Interviewer: The starting design is an 85-residue minibinder with this sequence: SNAGLILAFAVFQVYKKRLEKEGKPSYQKNIKYLDKLLKELEKIKDKLSEKEIKELREKAKKMTNKELLDEARIGAAIVETLEDQ

Its target is a bacterial DUF1905 domain-containing protein: MTFTFDARLWRWREGSWFFVTLPHDVSDEIDDATAGMTGGFGAVKVAVRVGATEWSTSIFPSKEEKSFVLPVKKAVRSAEDLHEGSTTTFQLTLV

Folding the sequences together gives this model.
């Protein structure tokens, strides 16, 4: 099950950690597909692609964002030239 | 700066103790995940301020379970990015 969406990279507080927020419709579909099968804290394991870079991670529910949030590690940001405020296309596959 | 990791360490310790004390069977998945996350942070504990962790634990003890979960989710996301280094 693969989702394609555009999302904007944002910095968590004033730290070195960056996230994207999944669109609400994508987040709702993931909630439906993973009901009762989530990891700790409601984590959902995913494979992600941006441009030529692929990696695996978990997405987490966020009360503040009212959606899942996806952490975007430095190696990916460097490889795809992503910075705070960058918008790019994500392909996300449920694992 | 290691501030996010220090906060995560404190929150995980407090939240795990909280869930263990309350003792509901439904908490076991989260307790096991907290053990995994703490094990990862132990690998870099020498780089983290024990004093700051201790201070943040005192603040975390005042948080509700809902607030602890919210912070733990961010902490978990942060720790998972460490595993890819």
């Amino acid at each position: 099950m693969t989702f394609t969406f555009d999302a904007r990279l944002w910095r968590w507080r004033e730290g070195s950690w960056f996230f994207v927020t999944l669109p609400h419709d994508v987040s709702d579909e993931i909630d439906d597909a993973t009901a009762g099968m989530t990891g700790g804290f409601g984590a959902v394991k995913v494979a992600v692609r941006v441009g030529a870079t692929e990696w695996s991670t978990s997405i987490f529910p966020s009360k503040e964002e009212k959606s899942f949030v996806l952490p975007v590690k430095k190696a990916v940001r460097s490889a795809e030239d992503l910075h705070e405020g960058s918008t790019t296309t994500f392909q996300l596959t449920l694992v | 700066s290691n501030a996010g990791l220090i906060l995560a360490f404190a929150v995980f310790q407090v939240y795990k103790k909280r869930l263990e004390k309350e003792g509901k069977p439904s908490y076991q998945k989260n307790i096991k995940y907290l053990d995994k996350l703490l094990k990862e942070l132990e690998k870099i504990k020498d780089k983290l301020s024990e004093k700051e962790i201790k201070e943040l634990r005192e603040k975390a003890k005042k948080m509700t379970n809902k607030e602890l979960l919210d912070e733990a989710r961010i902490g978990a996301a942060i720790v998972e990015t460490l595993e890819d280094q």

How do the two sit together?

Designer: Every structure and binding effect here is computed, not measured. The binder surrounds Phe41, on a target loop, with Tyr15 from helix 1, Asn30, Tyr33, Leu34 and Leu37 from helix 2, and Leu69, Ala72, Arg73 and Ala76 from helix 4. Helix 4 also lies across a hydrophobic surface formed by target Trp12, Trp17, Phe19, Phe60 and Pro71. Binder Glu71 and Asp84 add salt bridges to target Arg13 and Lys73, respectively.

Interviewer: With that as the parent, what do the swaps Y15I and A72Q do?

Designer: Predicted affinity decreases sharply. Binder Tyr15 and Ala72 both touch target Phe41 in the parent, and the variant has no reliable placement. Removing a ring on one side and adding a longer polar group on another may spoil that pocket.

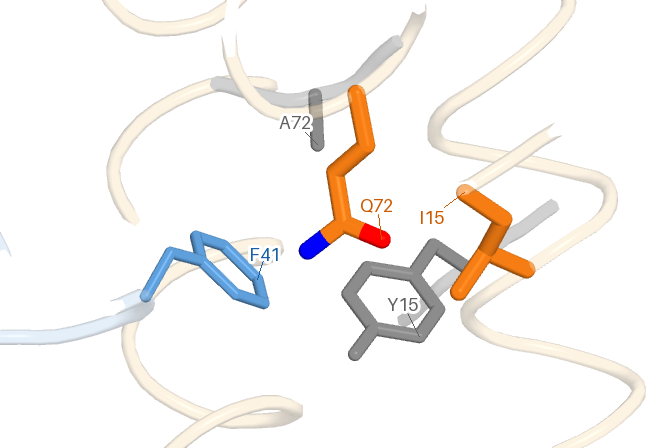
A72Q and Y15I beside target Phe41, with old side chains gray, new ones orange and target residues blue. Here and below, any dashes link polar atoms that lie close in one sampled model; the text counts only contacts that most of the models share.

Interviewer: What about G4F, Y33S, A76Y and A77F?

Designer: There is a large decrease in predicted affinity. Binder Phe4 and Phe77 reach target Trp17, but position 77 loses target Phe19 and Phe60, and binder Ser33 keeps only target Phe41. Although Tyr76 retains the alanine's partners, the added rings may prop helix 4 away from its seat.

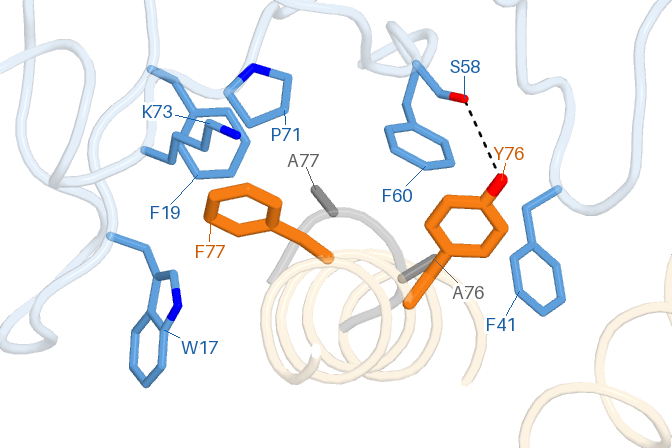
A77F and A76Y among target Trp17, Phe19, Phe41, Phe60 and Pro71.

Interviewer: And L5R, L34S, R73H and I78E?

Designer: Predicted affinity decreases steeply, and the pose is uncertain. In the parent, Leu5 and Ile78 cover target Trp17, while Leu34 and Arg73 meet target Phe41. Charged or polar groups are probably poor substitutes for the leucines and isoleucine against those rings.

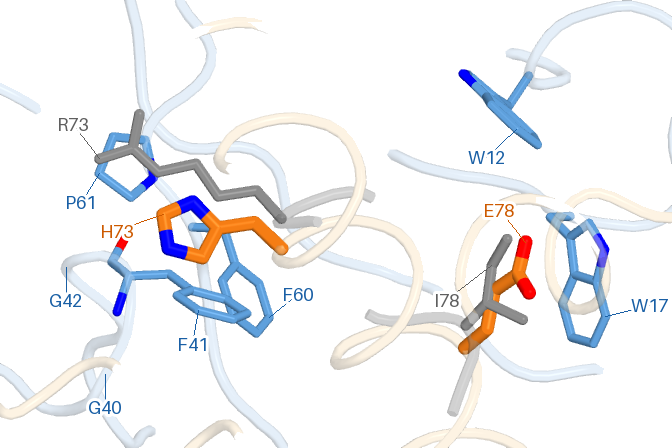
R73H and I78E laid onto the parent's pose, near target Trp12, Trp17, Phe41 and Phe60.

Interviewer: How does a variant with K29L, A76Q and A77E fare?

Designer: Its predicted affinity decreases greatly, with no dependable pose. Leucine cannot make the side-chain hydrogen bond from binder Lys29 to the backbone of target Thr38. Both alanines face target Phe60, where longer polar side chains would likely be cramped and cut off from water.

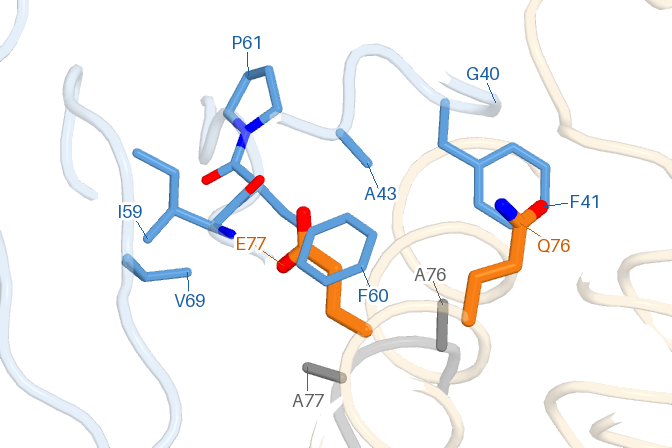
A77E and A76Q laid onto the parent's pose, near target Phe41, Phe60 and Pro61.

Interviewer: Take L7W, N30I, E71Y and A76F.

Designer: Together they decrease predicted affinity heavily, leaving the binding mode unresolved. The parent's Asn30 hydrogen-bonds to the backbone of target Phe41, and its Glu71 pairs with target Arg13. Neither replacement offers the same chemistry, and a ring at binder position 76 may not fit.

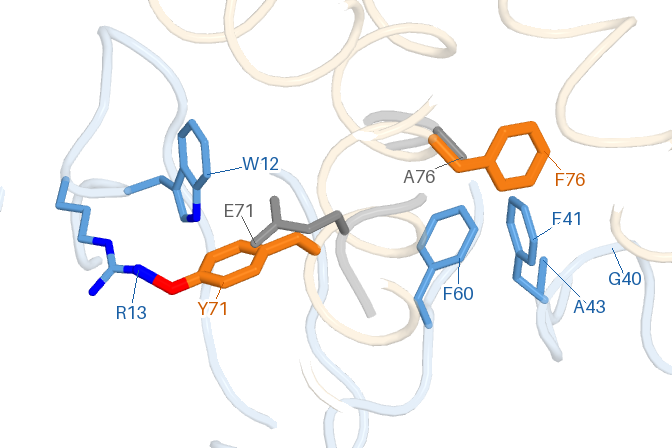
A76F and E71Y with target Trp12, Arg13, Phe41 and Phe60.

Interviewer: What happens with L5S, R73I, A76I and E80N?

Designer: Predicted affinity decreases markedly, and no trustworthy pose emerges. Binder Arg73 normally lies along target Phe41, Phe60 and Pro61 while hydrogen-bonding to the Phe41 backbone, a double role isoleucine cannot fill. The hydrogen bonds from binder Glu80 to target Ser58 may suffer too.

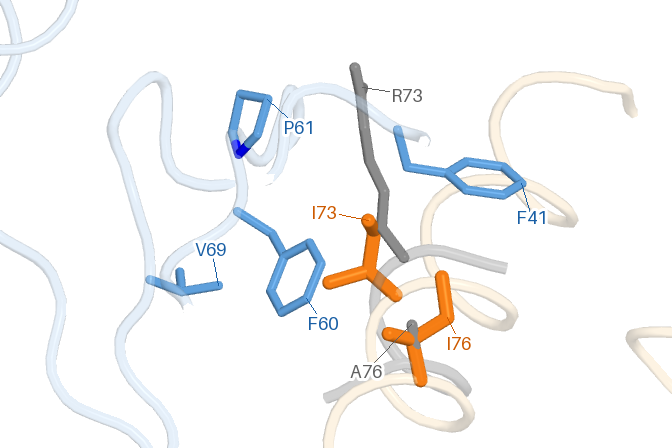
R73I and A76I beside target Phe41, Phe60 and Pro61.

Interviewer: And L37I, E71D and I78T?

Designer: The decrease in predicted affinity is large, and the variant cannot be placed with confidence. Binder Leu37 touches target Phe41 in the parent, and binder Ile78 spans target Trp12 and Trp17. Smaller, polar threonine may cover those rings poorly, though its effect is not isolated.

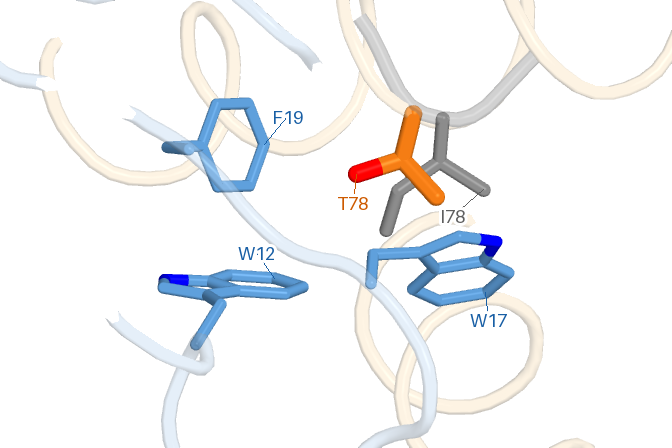
I78T with target Trp12, Trp17 and Phe19.

Interviewer: What comes of L5F, E71D and A77K?

Designer: Predicted affinity decreases severely, with no settled pose. Binder Ala77 nestles among target Phe19, Phe60 and Pro71, so a plausible problem is forcing a long, charged lysine into a small hydrophobic space.

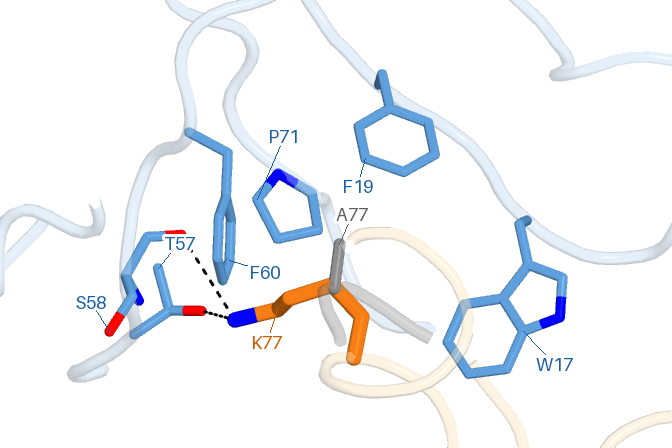
A77K among target Phe19, Ser58, Phe60 and Pro71.

Interviewer: How about N30M, L34N and L69Y?

Designer: They bring a steep decrease in predicted affinity and an unreliable pose. All three original residues line the pocket for target Phe41. The swaps remove a hydrogen-bonding amide, make a hydrophobic wall polar and add bulk, any of which could disturb it.

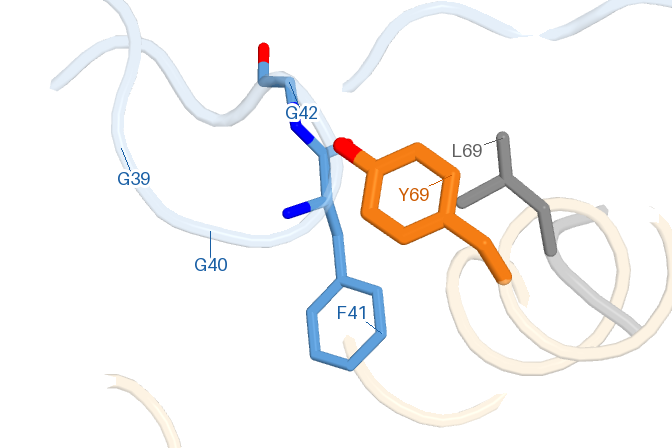
L69Y beside target Gly39, Gly40, Phe41 and Gly42.

Interviewer: What do A72K and L82Y do?

Designer: Predicted affinity decreases, though less drastically. Binder Lys72 still touches target Phe41, and binder Tyr82 gains target Trp17. However, helix 2 loses the Asn30 hydrogen bond, along with Tyr33's contact with target Phe60 and Leu37's with target Phe41. The longer side chains may shift the binder.

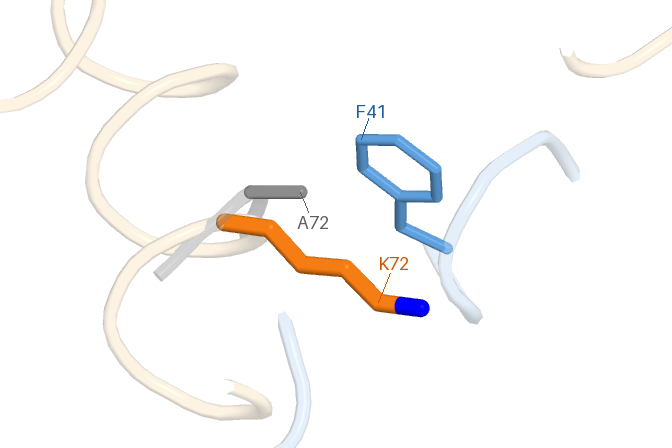
A72K next to target Phe41.

Interviewer: And L34M, K61E and L82A?

Designer: Predicted affinity increases, so this becomes the parent. Binder Met34 keeps the contact with target Phe41, while binder Phe12 joins that pocket and Leu37 leaves it. Flexible methionine may let the ring settle differently. Binder Leu7 and Ile74 also gain target Trp12 and Phe19, respectively. Glu61 makes no lasting contact and Ala82 only grazes target Trp17, but either swap could contribute.

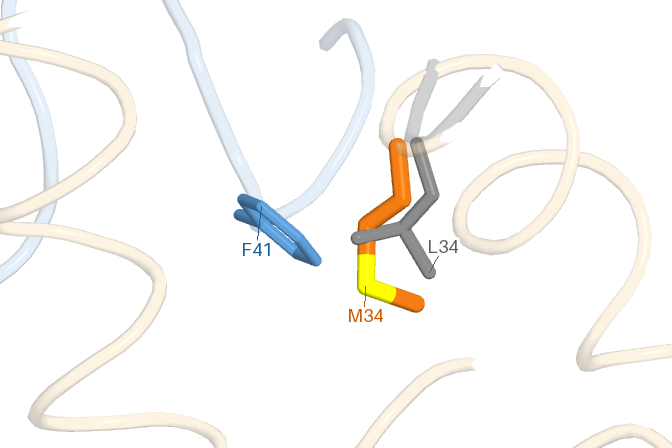
L34M next to target Phe41.

Interviewer: What follows from F12L, A72K, A76E and I78V?

Designer: A large decrease in predicted affinity, without a credible pose. The parent's Phe12, Ala72 and Ala76 all border target Phe41, and placing charges around that ring is probably costly. Valine also offers less surface to target Trp12 and Trp17.

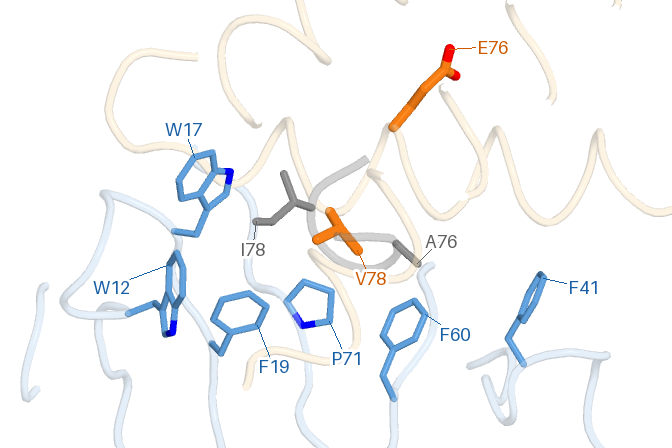
I78V and A76E with target Trp12, Trp17, Phe41 and Phe60.

Interviewer: How do L7H and K66E fare?

Designer: They increase predicted affinity, and both are carried forward. Binder His7 stays against target Trp12 and adds a hydrogen bond to target Arg13. Binder Lys66 has no stable partner in the parent, whereas Glu66 forms a salt bridge with target Lys63. Either gain could explain the result. Binder Asp70 also engages target Ser62 and Lys63, close to the like charge of target Glu64.

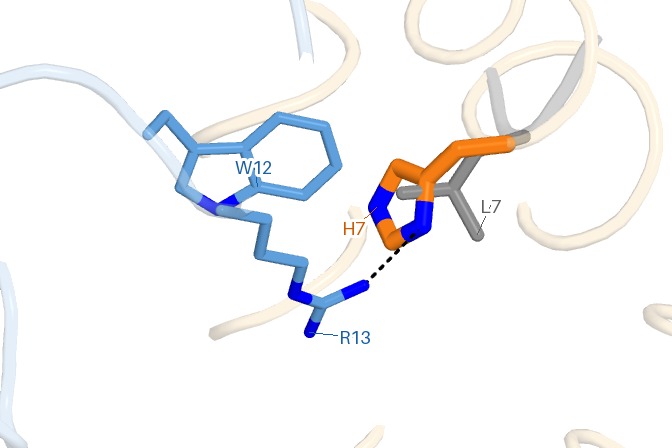
L7H beside target Trp12 and Arg13.

Interviewer: Consider S1K, K29Q, M34F and R73M.

Designer: Predicted affinity decreases strongly. Binder Met73 keeps arginine's hydrophobic contacts but lacks its hydrogen bond to the target backbone, and the bonds from binder positions 29 and 30 vanish too. Binder Phe34 touches target Phe41, while binder Phe12 no longer does. This suggests that packing alone holds the target loop poorly.

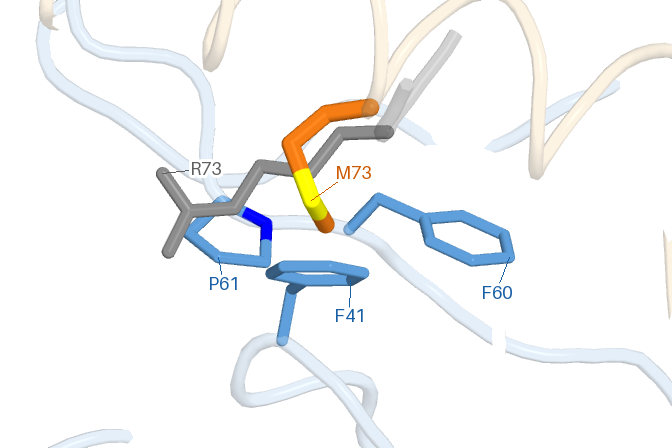
R73M against target Phe41, Phe60 and Pro61.

Interviewer: What about G4L, M34K, R73E and E83D?

Designer: Here predicted affinity decreases greatly, and the placement is doubtful. Binder Glu83 has no persistent target contact in the parent, so the likelier causes lie around target Phe41, where binder position 34 acquires a charge and position 73 loses its hydrogen-bond donor.

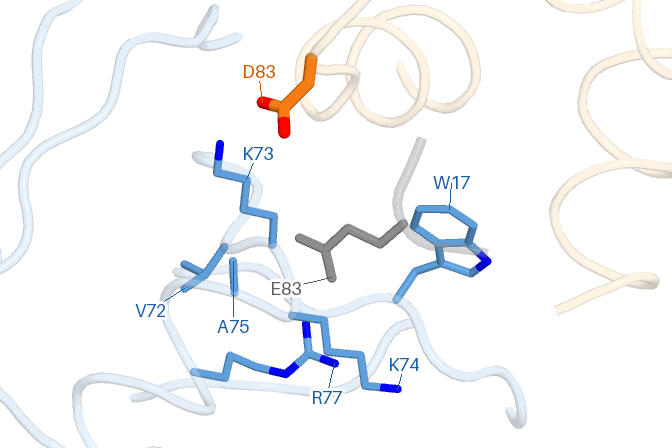
E83D laid onto the parent's pose, near target Trp17, Lys73, Lys74 and Arg77.

Interviewer: And S1T, N30Q, Y33V and A77V?

Designer: The variant shows a sharp decrease in predicted affinity. Binder Gln30 touches the target loop but loses asparagine's hydrogen bond, suggesting that length matters. Binder Val33 gives up target Gly40 and Phe60, and binder Phe12 and Tyr15 part from target Phe41. Val77 keeps the alanine's partners, so its role is unclear.

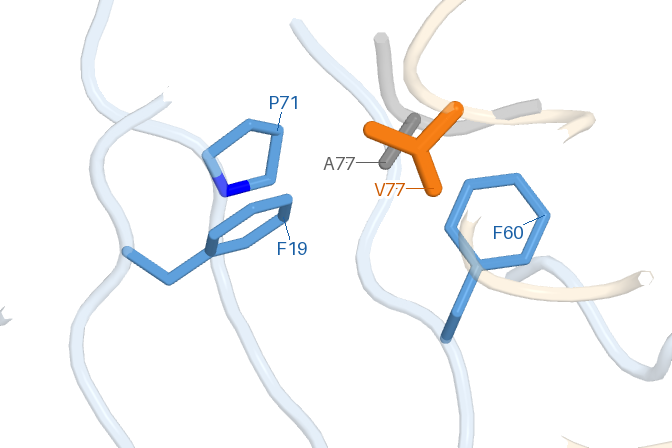
A77V among target Phe19, Phe60 and Pro71.

Interviewer: What happens with E20V, S26E, E71N and E83A?

Designer: Predicted affinity increases, making this the new parent. Binder position 71 gives up its salt bridge and now only brushes target Arg13, while the other swapped positions have no regular target contact. Binder Thr81 trades target Pro71 for Trp17. These contacts do not explain the gain, but the bridge appears dispensable.

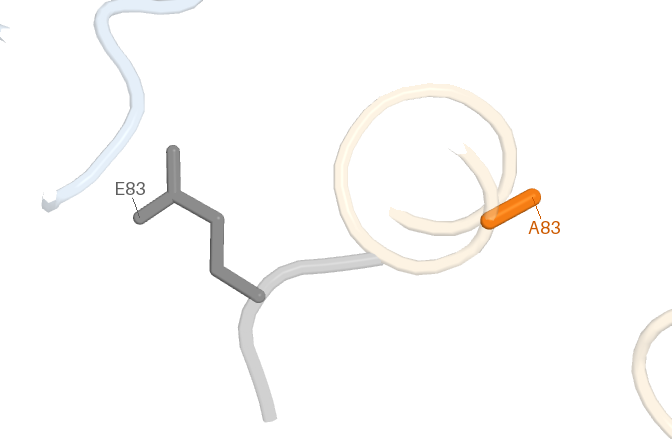
E83A with the old binder laid onto the new pose and no target residue close enough to draw.

Interviewer: How about F9M, Y27H, A60F and D70S?

Designer: There is an increase in predicted affinity, and all four are kept. Only position 70 contacts the target. Aspartate there hydrogen-bonds to the backbone of target Lys63 but sits near target Glu64, whereas serine hydrogen-bonds to Glu64 itself. Turning a repulsion into a bond plausibly helps, although the other swaps may matter through the binder's fold.

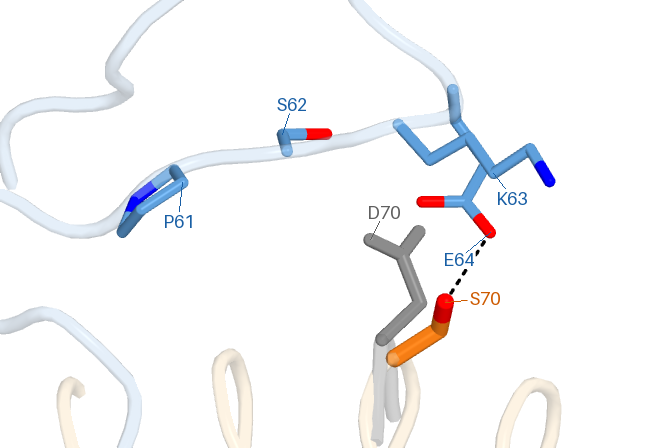
D70S beside target Pro61, Ser62, Lys63 and Glu64.

Interviewer: And K29R, L69M, I74V and I78T?

Designer: Predicted affinity decreases substantially. Binder Arg29 and Met69 preserve their predecessors' contacts. However, binder Val74 exchanges target Phe19 for Trp17, and binder Thr78 replaces packing against target Trp12 and Trp17 with a hydrogen bond to the latter. Binder Tyr33 and Ala77 also lose target Phe60. The new polar contacts apparently cannot repay the lost hydrophobic cover.

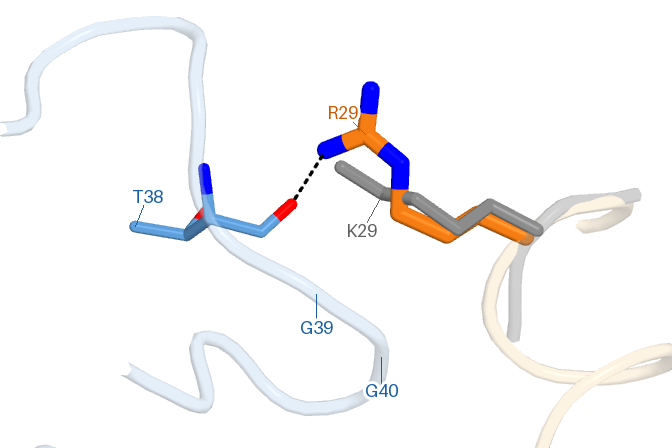
K29R beside target Thr38, Gly39 and Gly40.

Interviewer: Which design is best overall?

Designer: The one carrying L7H, F9M, E20V, S26E, Y27H, L34M, A60F, K61E, K66E, D70S, E71N, L82A and E83A. Its predicted affinity is far above that of the start, and its interface is modelled with confidence. Its sequence is: SNAGLIHAMAVFQVYKKRLVKEGKPEHQKNIKYMDKLLKELEKIKDKLSEKEIKELREKFEKMTNEELLSNARIGAAIVETAADQ

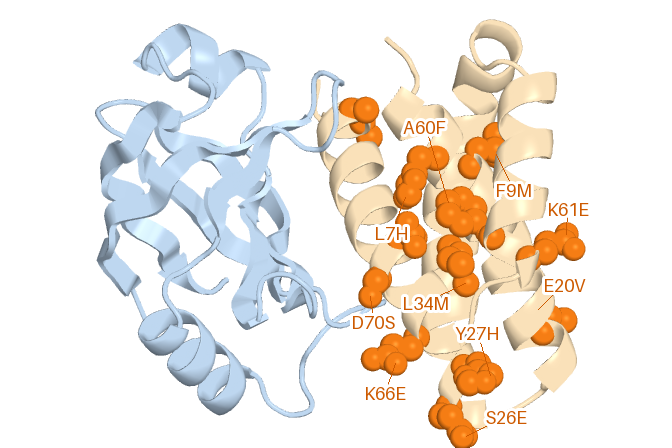
The whole final complex, with the target pale blue, the binder pale orange and side chains that differ from the start as orange spheres.

Interviewer: What does this target want from a binder?

Designer: The predictions favor a snug, largely hydrophobic pocket for target Phe41, built from binder aromatics at 12, 15 and 33, Met34, Leu69 and alanines at 72 and 76. They also favor hydrogen bonds to that loop's backbone from binder Lys29, Asn30 and Arg73.

Across the target's aromatic surface, they favor a small binder Ala77 with hydrophobic Ile74 and Ile78. Around it, polar groups are matched: binder Glu66 with target Lys63, Ser70 with target Glu64, Glu80 with target Ser58, and Asp84 with target Lys73.

Because the swaps come in groups, each preference is an inference. Still, the predictions argue against bulk or charge at binder positions 72, 76 and 77, smaller side chains at 33 and 78, polar ones at 34, and any swap that gives up the hydrogen bonds to the target's Phe41 loop.